The binder covered a surface made mostly of loops on a phage tail protein from Rhodobacterales, possibly a single domain of the full protein. The patch brought together both ends of the target chain and mixed aromatic side chains with basic ones. Every structure here was computed, and every outcome was inferred from those models without any measurement.

Target sequence: MPYATFTPPVAPSPGTTITPLVALNETTFGDGYAQASPRGINALRRKVSLSWDALTFEQAKAIEGFFIAQAGYKPFMWTVRGDSAPTKWVCRTWSRTDAAPAGVRATFDEWFGNAG

Starting design, a 93-residue minibinder: SRNDREFAAYMRKQIAWAKKQRLSKRLRRLLRNWKLKLRLFERAMRAGDKRLIAKYKDELEDAYYAFMDRYVAVLKARAAAGEDGGGGADDDD

Backbone model:
């Protein structure tokens, strides 16, 4: 089954925290060499904190509606800023601000299998 | 393969959680299949068989979603209607 693609109607606002990519785990010569080299660090999944600050009510509801549909456990495809291709993410927590303008905040956890 | 090992560990934790839940007969069948796919995935990893690793990773994910989709649906039905039991044993969904 293909994963849903997250295509928000508005890009995340500036000031959204995006954790940089870390080096993927590779076969290395000995643990000591791996510890002395960034390439030896185990592959780590990223966590991203996102915000949308200037949304219409309908845009905020659309973004929240996608997260509700994924129900907190279904991964989806999304391209974090700086990546050349989409990777898989899960949104376990979000909130919607009922204000004018409306807002949404969310945390995405990267899902498994992105390197393979 | 560390990504794959993390995935297997995650699935093992999720299965342990699922075994503690109140499960219908259908959910127990889905859980058995989910456990089977995890074992096949782990066997493929031990064998170093990249084709089977990819195959069983996909099947393991599908088994996980099949269980979770049904489980969430059952919980929603219980909340909306209270726990009225249904026509069979505790297996109605």
């Amino acid at each position: 089954m293909p994963y849903a693609t997250f295509t928000p109607p508005v890009a995340p606002s500036p000031g959204t925290t995006i954790t940089p990519l870390v080096a993927l785990n590779e076969t290395t010569f000995g643990d000591g060499y791996a510890q002395a080299s960034p390439r030896g660090i185990n592959a780590l999944r990223r966590k991203v904190s996102l915000s949308w600050d200037a949304l219409t009510f309908e845009q905020a509801k659309a973004i929240e509606g996608f997260f509700i549909a994924q129900a907190g456990y279904k991964p989806f495809m999304w391209t974090v800023r700086g990546d050349s291709a989409p990777t898989k993410w899960v949104c376990r927590t979000w909130s919607r601000t009922d204000a004018a303008p409306a807002g949404v905040r969310a945390t995405f956890d990267e899902w498994f299998g992105n390197a393979g | 393969s560390r990504n794959d090992r993390e995935f297997a560990a995650y699935m093992r934790k999720q299965i342990a959680w699922a075994k503690k839940q109140r499960l219908s007969k259908r959910l127990r069948r889905l859980l058995r299949n989910w456990k089977l796919k995890l074992r096949l995935f782990e066997r493929a990893m031990r064998a170093g068989d990249k084709r089977l690793i990819a195959k069983y990773k996909d099947e393991l994910e599908d088994a996980y979603y099949a269980f979770m989709d049904r489980y969430v649906a059952v919980l929603k039905a219980r909340a909306a209607a209270g726990e009225d039991g249904g026509g069979g044993a505790d297996d109605d969904d």

On the binder's first helix, Glu6, Phe7, Tyr10 and Met11 gathered around target Trp111 and Phe112. On its third, Glu61, Tyr65, Met68, Asp69 and Val72 ran from target Tyr3 to Tyr73 and Lys74. Each step made substitutions in the baseline, the best design up to that point.

Step 1 introduced S24T and D62A. Binder Ser24 sat in a loop with no lasting target contact, and Asp62 grazed target Met1. Predicted binding was unchanged, and the baseline stayed. Neither new residue engaged the target, suggesting that both sites were peripheral.

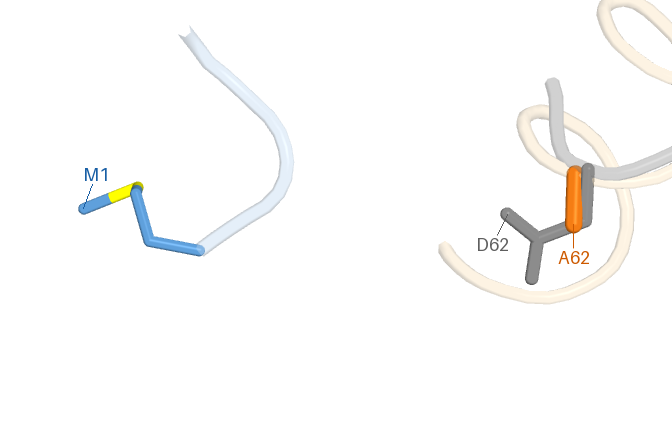
D62A near target Met1, with the old side chain gray, the new one orange and target residues blue. Throughout, dashed lines are the polar contacts of just the one model drawn; a bond that most other predictions lack is treated as absent in the text.

Step 2 paired R2Q with V72T. Binder Arg2 brushed target Gly40 and Asn42, while Val72 rested on target Tyr73. Predicted binding held level, and neither was kept. Gln2 made no stable contact, and the more polar Thr72 only skimmed Tyr73, so close packing there appeared dispensable.

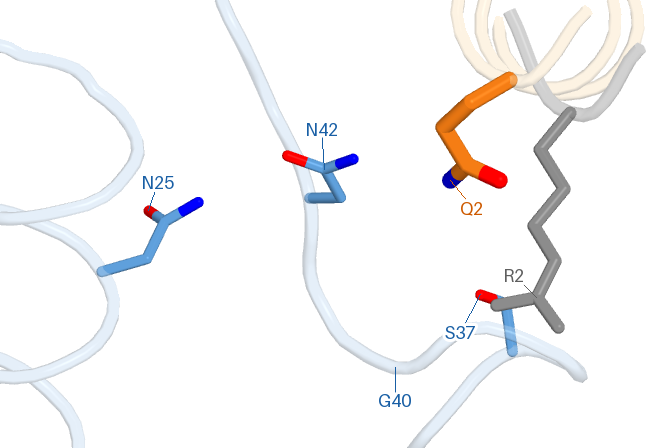
R2Q with target Asn25, Ser37, Gly40 and Asn42.

In step 3, Y10I and K57G replaced a tyrosine that hydrogen-bonded to target Arg92 and lay against Trp111 and Phe112, and a lysine that just reached target Gly113. The pair was predicted to impair binding and was dropped. The variant could not be placed confidently on the target. Isoleucine lacks tyrosine's ring and hydroxyl, a plausible cause, although glycine may also have loosened the third helix.

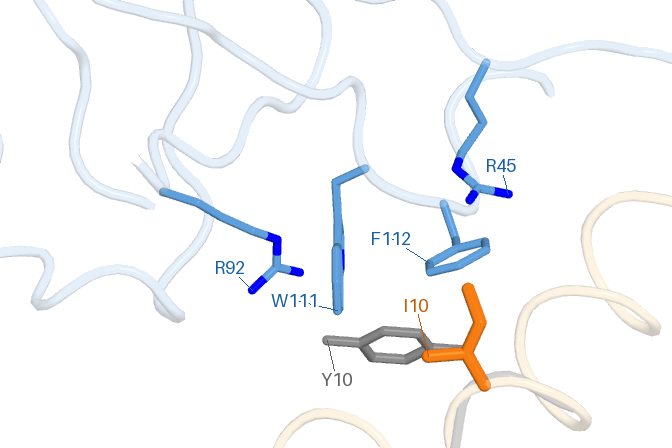
Y10I overlaid on the baseline pose, with target Arg92, Trp111 and Phe112.

Step 4 made K50R and Y65I. Binder Lys50 had no regular target contact, and Tyr65 packed against target Tyr3 and Pro75. Predicted binding was greatly improved, and this became the baseline. Ile65 settled against target Met1, Tyr73 and Lys74, and binder Glu61 gained packing on target Tyr3. Arg50 remained uninvolved, so a compact, branched side chain fitting better at 65 was the likelier explanation, though the substitutions were not tested separately.

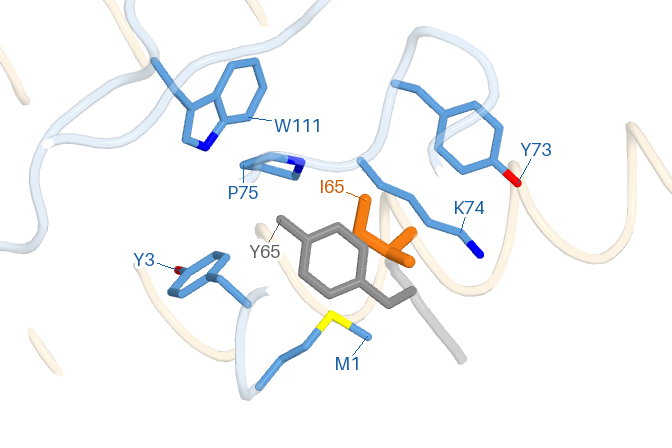
Y65I among target Met1, Tyr3, Tyr73, Lys74 and Pro75.

Step 5 combined D4W and D69F. Binder Asp4 had no steady partner, whereas Asp69 formed hydrogen bonds with target Tyr73, including a backbone one, and a salt bridge with Lys74. The variant was expected to be a much weaker binder and was discarded. No reliable pose emerged, perhaps because phenylalanine could supply neither the charge nor the side-chain hydrogen bonding of aspartate.

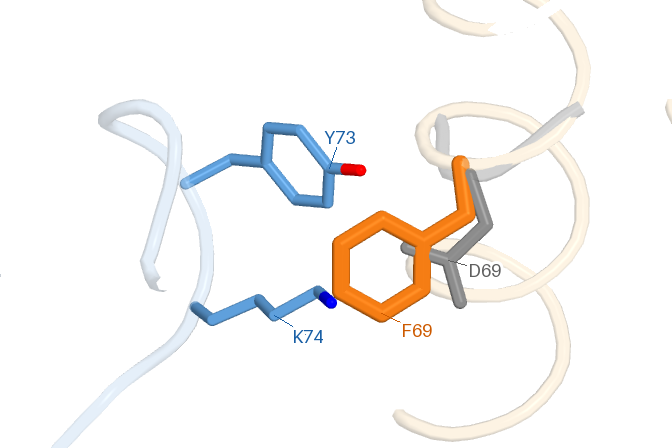
D69F overlaid on the baseline pose, with target Tyr73 and Lys74.

E6N and D62E followed in step 6. Binder Glu6 formed a salt bridge with target Arg45 and leaned on Phe112, while Asp62 grazed target Met1. Predicted binding was reduced, so the baseline stood. Asn6 kept the packing but not the salt bridge, and Glu62 behaved like its predecessor. Binder Glu61 gained a salt bridge with target Lys88, while Ile65 left target Tyr73. The missing charge opposite Arg45 was the likeliest cost.

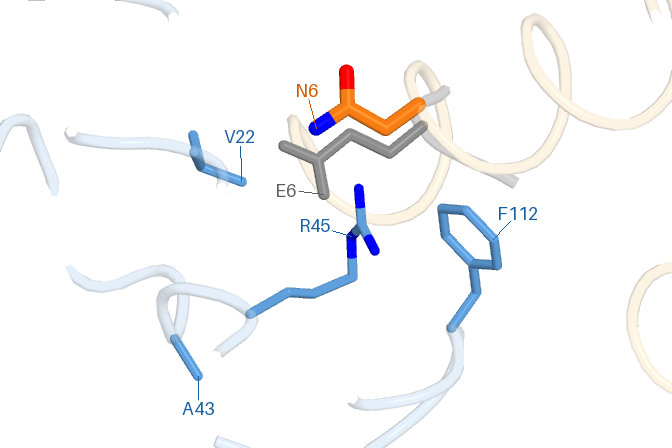
E6N beside target Arg45 and Phe112.

Step 7 tried N3E and D58G. In the baseline, binder Asn3 lightly touched target Phe112 and Gly113, and Asp58 had no lasting contact. Predicted binding was about the same, and neither was retained. Glu3 packed on Phe112 and hydrogen-bonded to the Gly113 backbone, but binder Glu6 and Phe7 lost packing on target Phe112 and Trp111, respectively. Gains and losses may have cancelled.

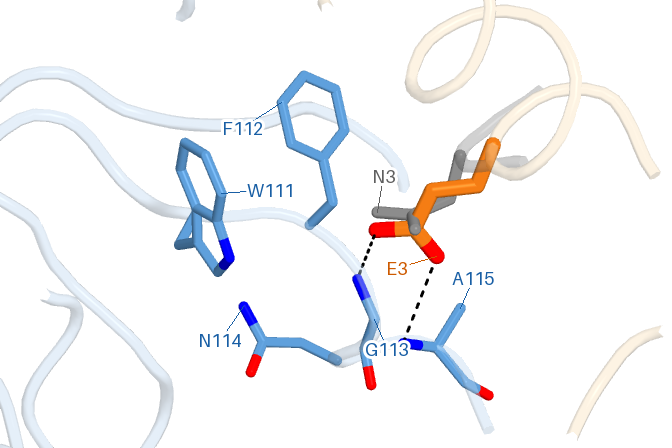
N3E with target Trp111, Phe112 and Gly113.

Step 8 brought I53Q and E61H. Binder Ile53 did not engage the target, while Glu61 hydrogen-bonded to target Tyr3 and Trp111 and packed on the former. The substitutions were predicted to impair binding and were set aside. Gln53 also made no steady contact. His61 packed against target Met1, Tyr3, Pro75 and Trp111 but lost both hydrogen bonds, suggesting that broader packing could not replace a carboxylate accepting bonds from the tyrosine hydroxyl and tryptophan NH.

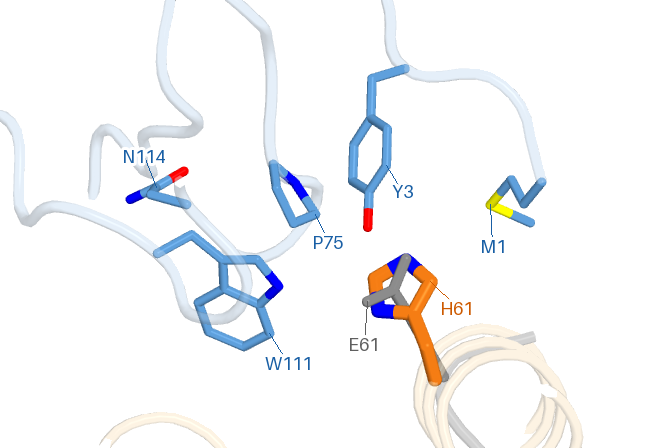
E61H among target Met1, Tyr3, Pro75 and Trp111.

Step 9 made N3L and I53L, at the binder's lightly engaged Asn3 and non-contacting Ile53. Predicted binding was unchanged, as was the baseline. Leu3 packed against target Ala43 and Arg45, and binder Lys57 and Glu61 gained polar contacts with the target's Phe112 backbone and Lys88. However, binder Glu61 and Ile65 lost packing on target Tyr3 and Tyr73, apparently an even trade.

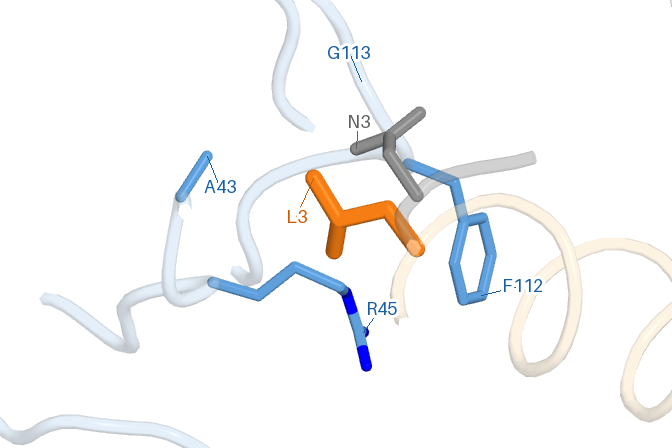
N3L with target Ala43, Arg45 and Phe112.

In step 10, R2W and N3W replaced binder Arg2, which now lay against target Ala43 and the like-charged Arg39, and Asn3, at the edge of target Phe112 and Gly113. Predicted binding stayed level, and both were left behind. Trp2 covered target Ala43, Leu44 and Arg45, and Trp3 reached Leu44, Arg45, Glu110 and Phe112. Extra packing along this rim evidently added little.

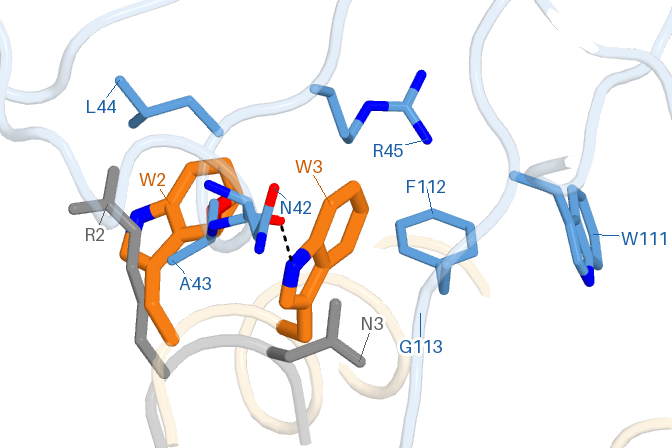
R2W and N3W with target Ala43, Leu44, Arg45 and Phe112.

Step 11 joined N3E with M68D. Binder Asn3 was only marginally engaged, while Met68 packed on target Tyr73 and shared a backbone hydrogen bond with it. Predicted binding was sharply reduced, and the pair was rejected. The model gave no trustworthy pose. Since N3E had been tolerated in step 7, suspicion fell on Asp68, a short, charged residue where a nonpolar chain had met the ring.

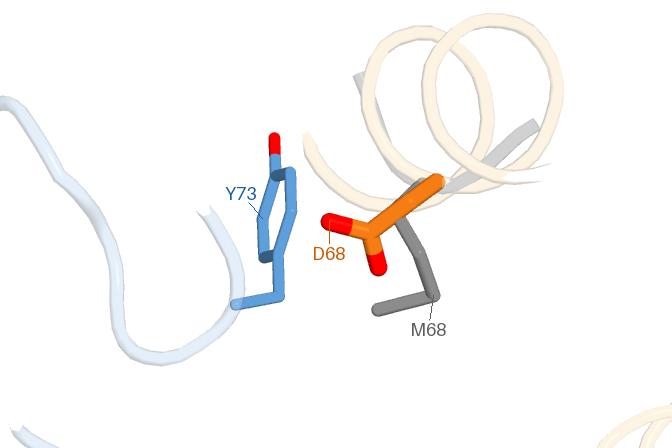
M68D overlaid on the baseline pose, with target Tyr73.

Step 12 used E6A and Y64W. Binder Glu6 paired with target Arg45, and Tyr64 packed against target Tyr73 and Trp111. A much weaker binder was expected, and the baseline remained. Ala6 still touched target Phe112 but had no salt bridge. Trp64 kept both aromatic partners, yet binder Ile65 lost target Tyr73. The missing charge, the bulkier ring or both could have been responsible.

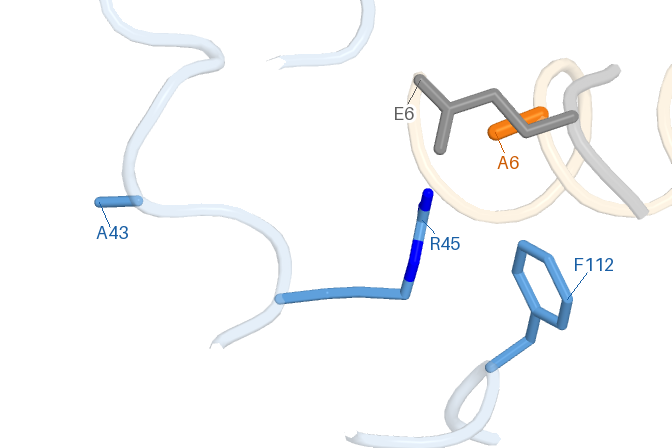
E6A with target Ala43, Arg45 and Phe112.

N3Y and E6K, in step 13, altered the binder's light contact with target Phe112 and Gly113 and its salt bridge with Arg45. They were predicted to impair binding severely and were not kept. Tyr3 packed broadly and hydrogen-bonded to the target's Leu44 backbone, while binder Ile65 lost target Tyr73. Lys6 still met Phe112 but put a positive charge where Arg45's acidic partner had been, probably part of the penalty.

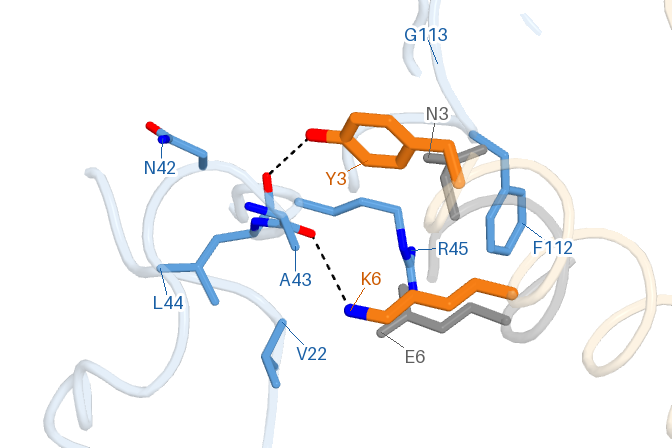
N3Y and E6K with target Leu44, Arg45 and Phe112.

Step 14 made D69Y and V72L. Both binder residues contacted target Tyr73, and Asp69 also paired with target Lys74. Predicted binding was greatly reduced, leaving the baseline in place. The variant found no dependable pose. As in step 5, an aromatic ring had displaced the aspartate, which again pointed to position 69, though the larger Leu72 may have contributed.

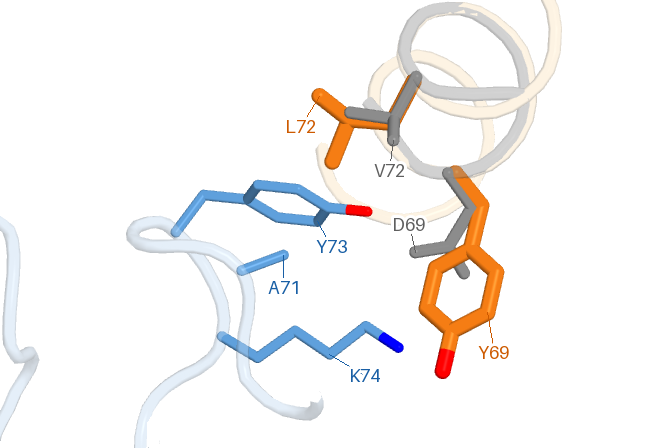
D69Y and V72L overlaid on the baseline pose, with target Ala71, Tyr73 and Lys74.

Step 15 coupled N3Y with I65M. Binder Asn3 skimmed target Phe112 and Gly113, and Ile65 packed on target Met1, Tyr73 and Lys74. The design was expected to be a far weaker binder and was dropped. Tyr3 again bonded to the target's Leu44 backbone. Met65 exchanged Met1 for target Pro75, and binder Glu61 lost its packing on target Tyr3, despite new polar contacts from binder Lys57 and Glu61. This partly reversed the rearrangement of step 4, suggesting that shape mattered at 65, although N3Y could not be excluded.

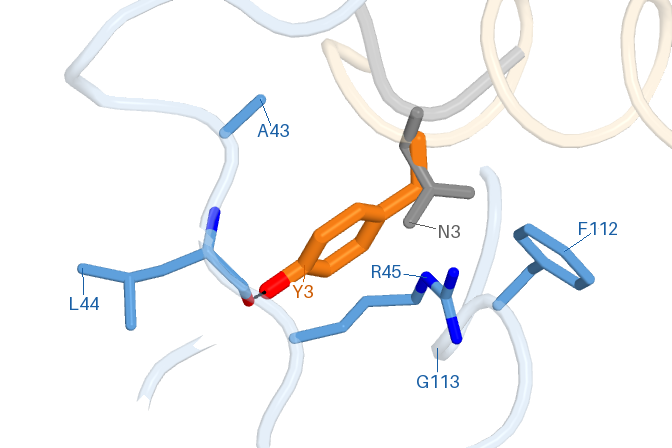
N3Y with target Ala43, Leu44, Arg45 and Phe112.

Step 16 introduced Y64H and M68Q. Both binder residues lay against target Tyr73, and Tyr64 also met target Trp111. Predicted binding was heavily reduced, and neither was adopted. His64 scarcely reached either ring, Gln68 kept methionine's contacts, and binder Glu61 lost its packing on target Tyr3. Smaller or more polar side chains probably covered these aromatics less well.

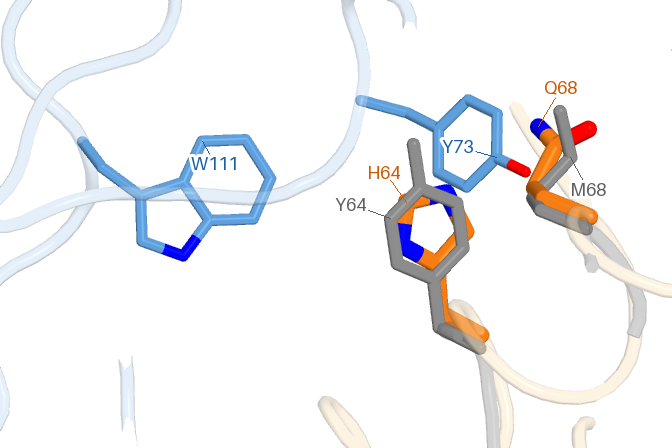
Y64H and M68Q with target Tyr73 and Trp111.

Step 17 made R2L and K57A. Binder Arg2 lay against target Ala43 and the like-charged Arg39, and Lys57 hydrogen-bonded to the target's Gly113 backbone. Predicted binding was improved, and the pair entered the baseline. Leu2 merely brushed target Ala34, and Ala57 had no steady contact. Relief of charge repulsion was conceivable, but earlier replacements of Arg2 had brought no gain, so the contacts did not explain the result.

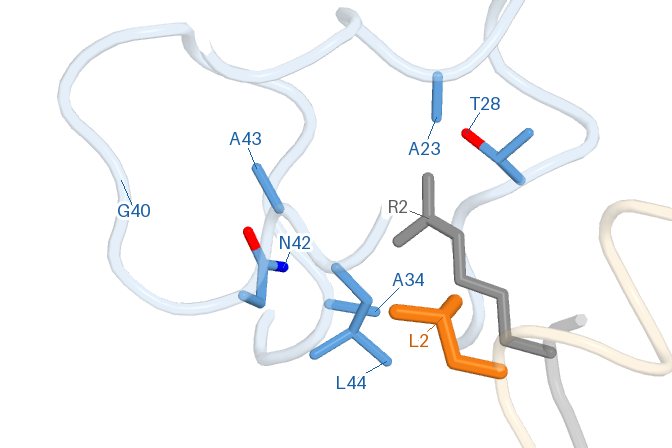
R2L with target Ala34, Gly40, Asn42 and Ala43.

That design was the best overall. It carried R2L, K50R, K57A and Y65I, had a confidently modelled interface and was expected to be a far stronger binder than the starting design.

Final design: SLNDREFAAYMRKQIAWAKKQRLSKRLRRLLRNWKLKLRLFERAMRAGDRRLIAKYADELEDAYIAFMDRYVAVLKARAAAGEDGGGGADDDD

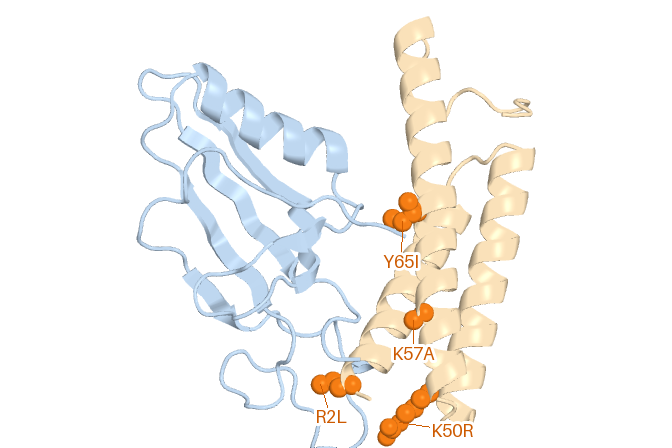
The final complex, with the target pale blue, the binder pale orange and side chains that differ from the start as orange spheres.

Substitutions always came in pairs, so preferences at single positions remained inferences. The predictions favored a binder that covered target Tyr73, Trp111 and Phe112 with aromatic and nonpolar side chains: tyrosines at 10 and 64, methionine at 68 and a compact, branched isoleucine at 65, supported by the untested Phe7 and Met11. They also favored well-placed polar partners, with binder Glu6 facing target Arg45, Glu61 facing Tyr3 and Trp111, Asp69 facing Tyr73 and Lys74, and the Tyr10 hydroxyl facing Arg92.

The changes to avoid, by these predictions, were removing any of those three carboxylates, losing the ring at 10, resizing Tyr64, and putting a polar residue at 68 or a longer one at 65. Binder positions 2 and 3 accepted varied side chains, but added bulk there brought no predicted gain, and both designs with tyrosine at 3 fared poorly.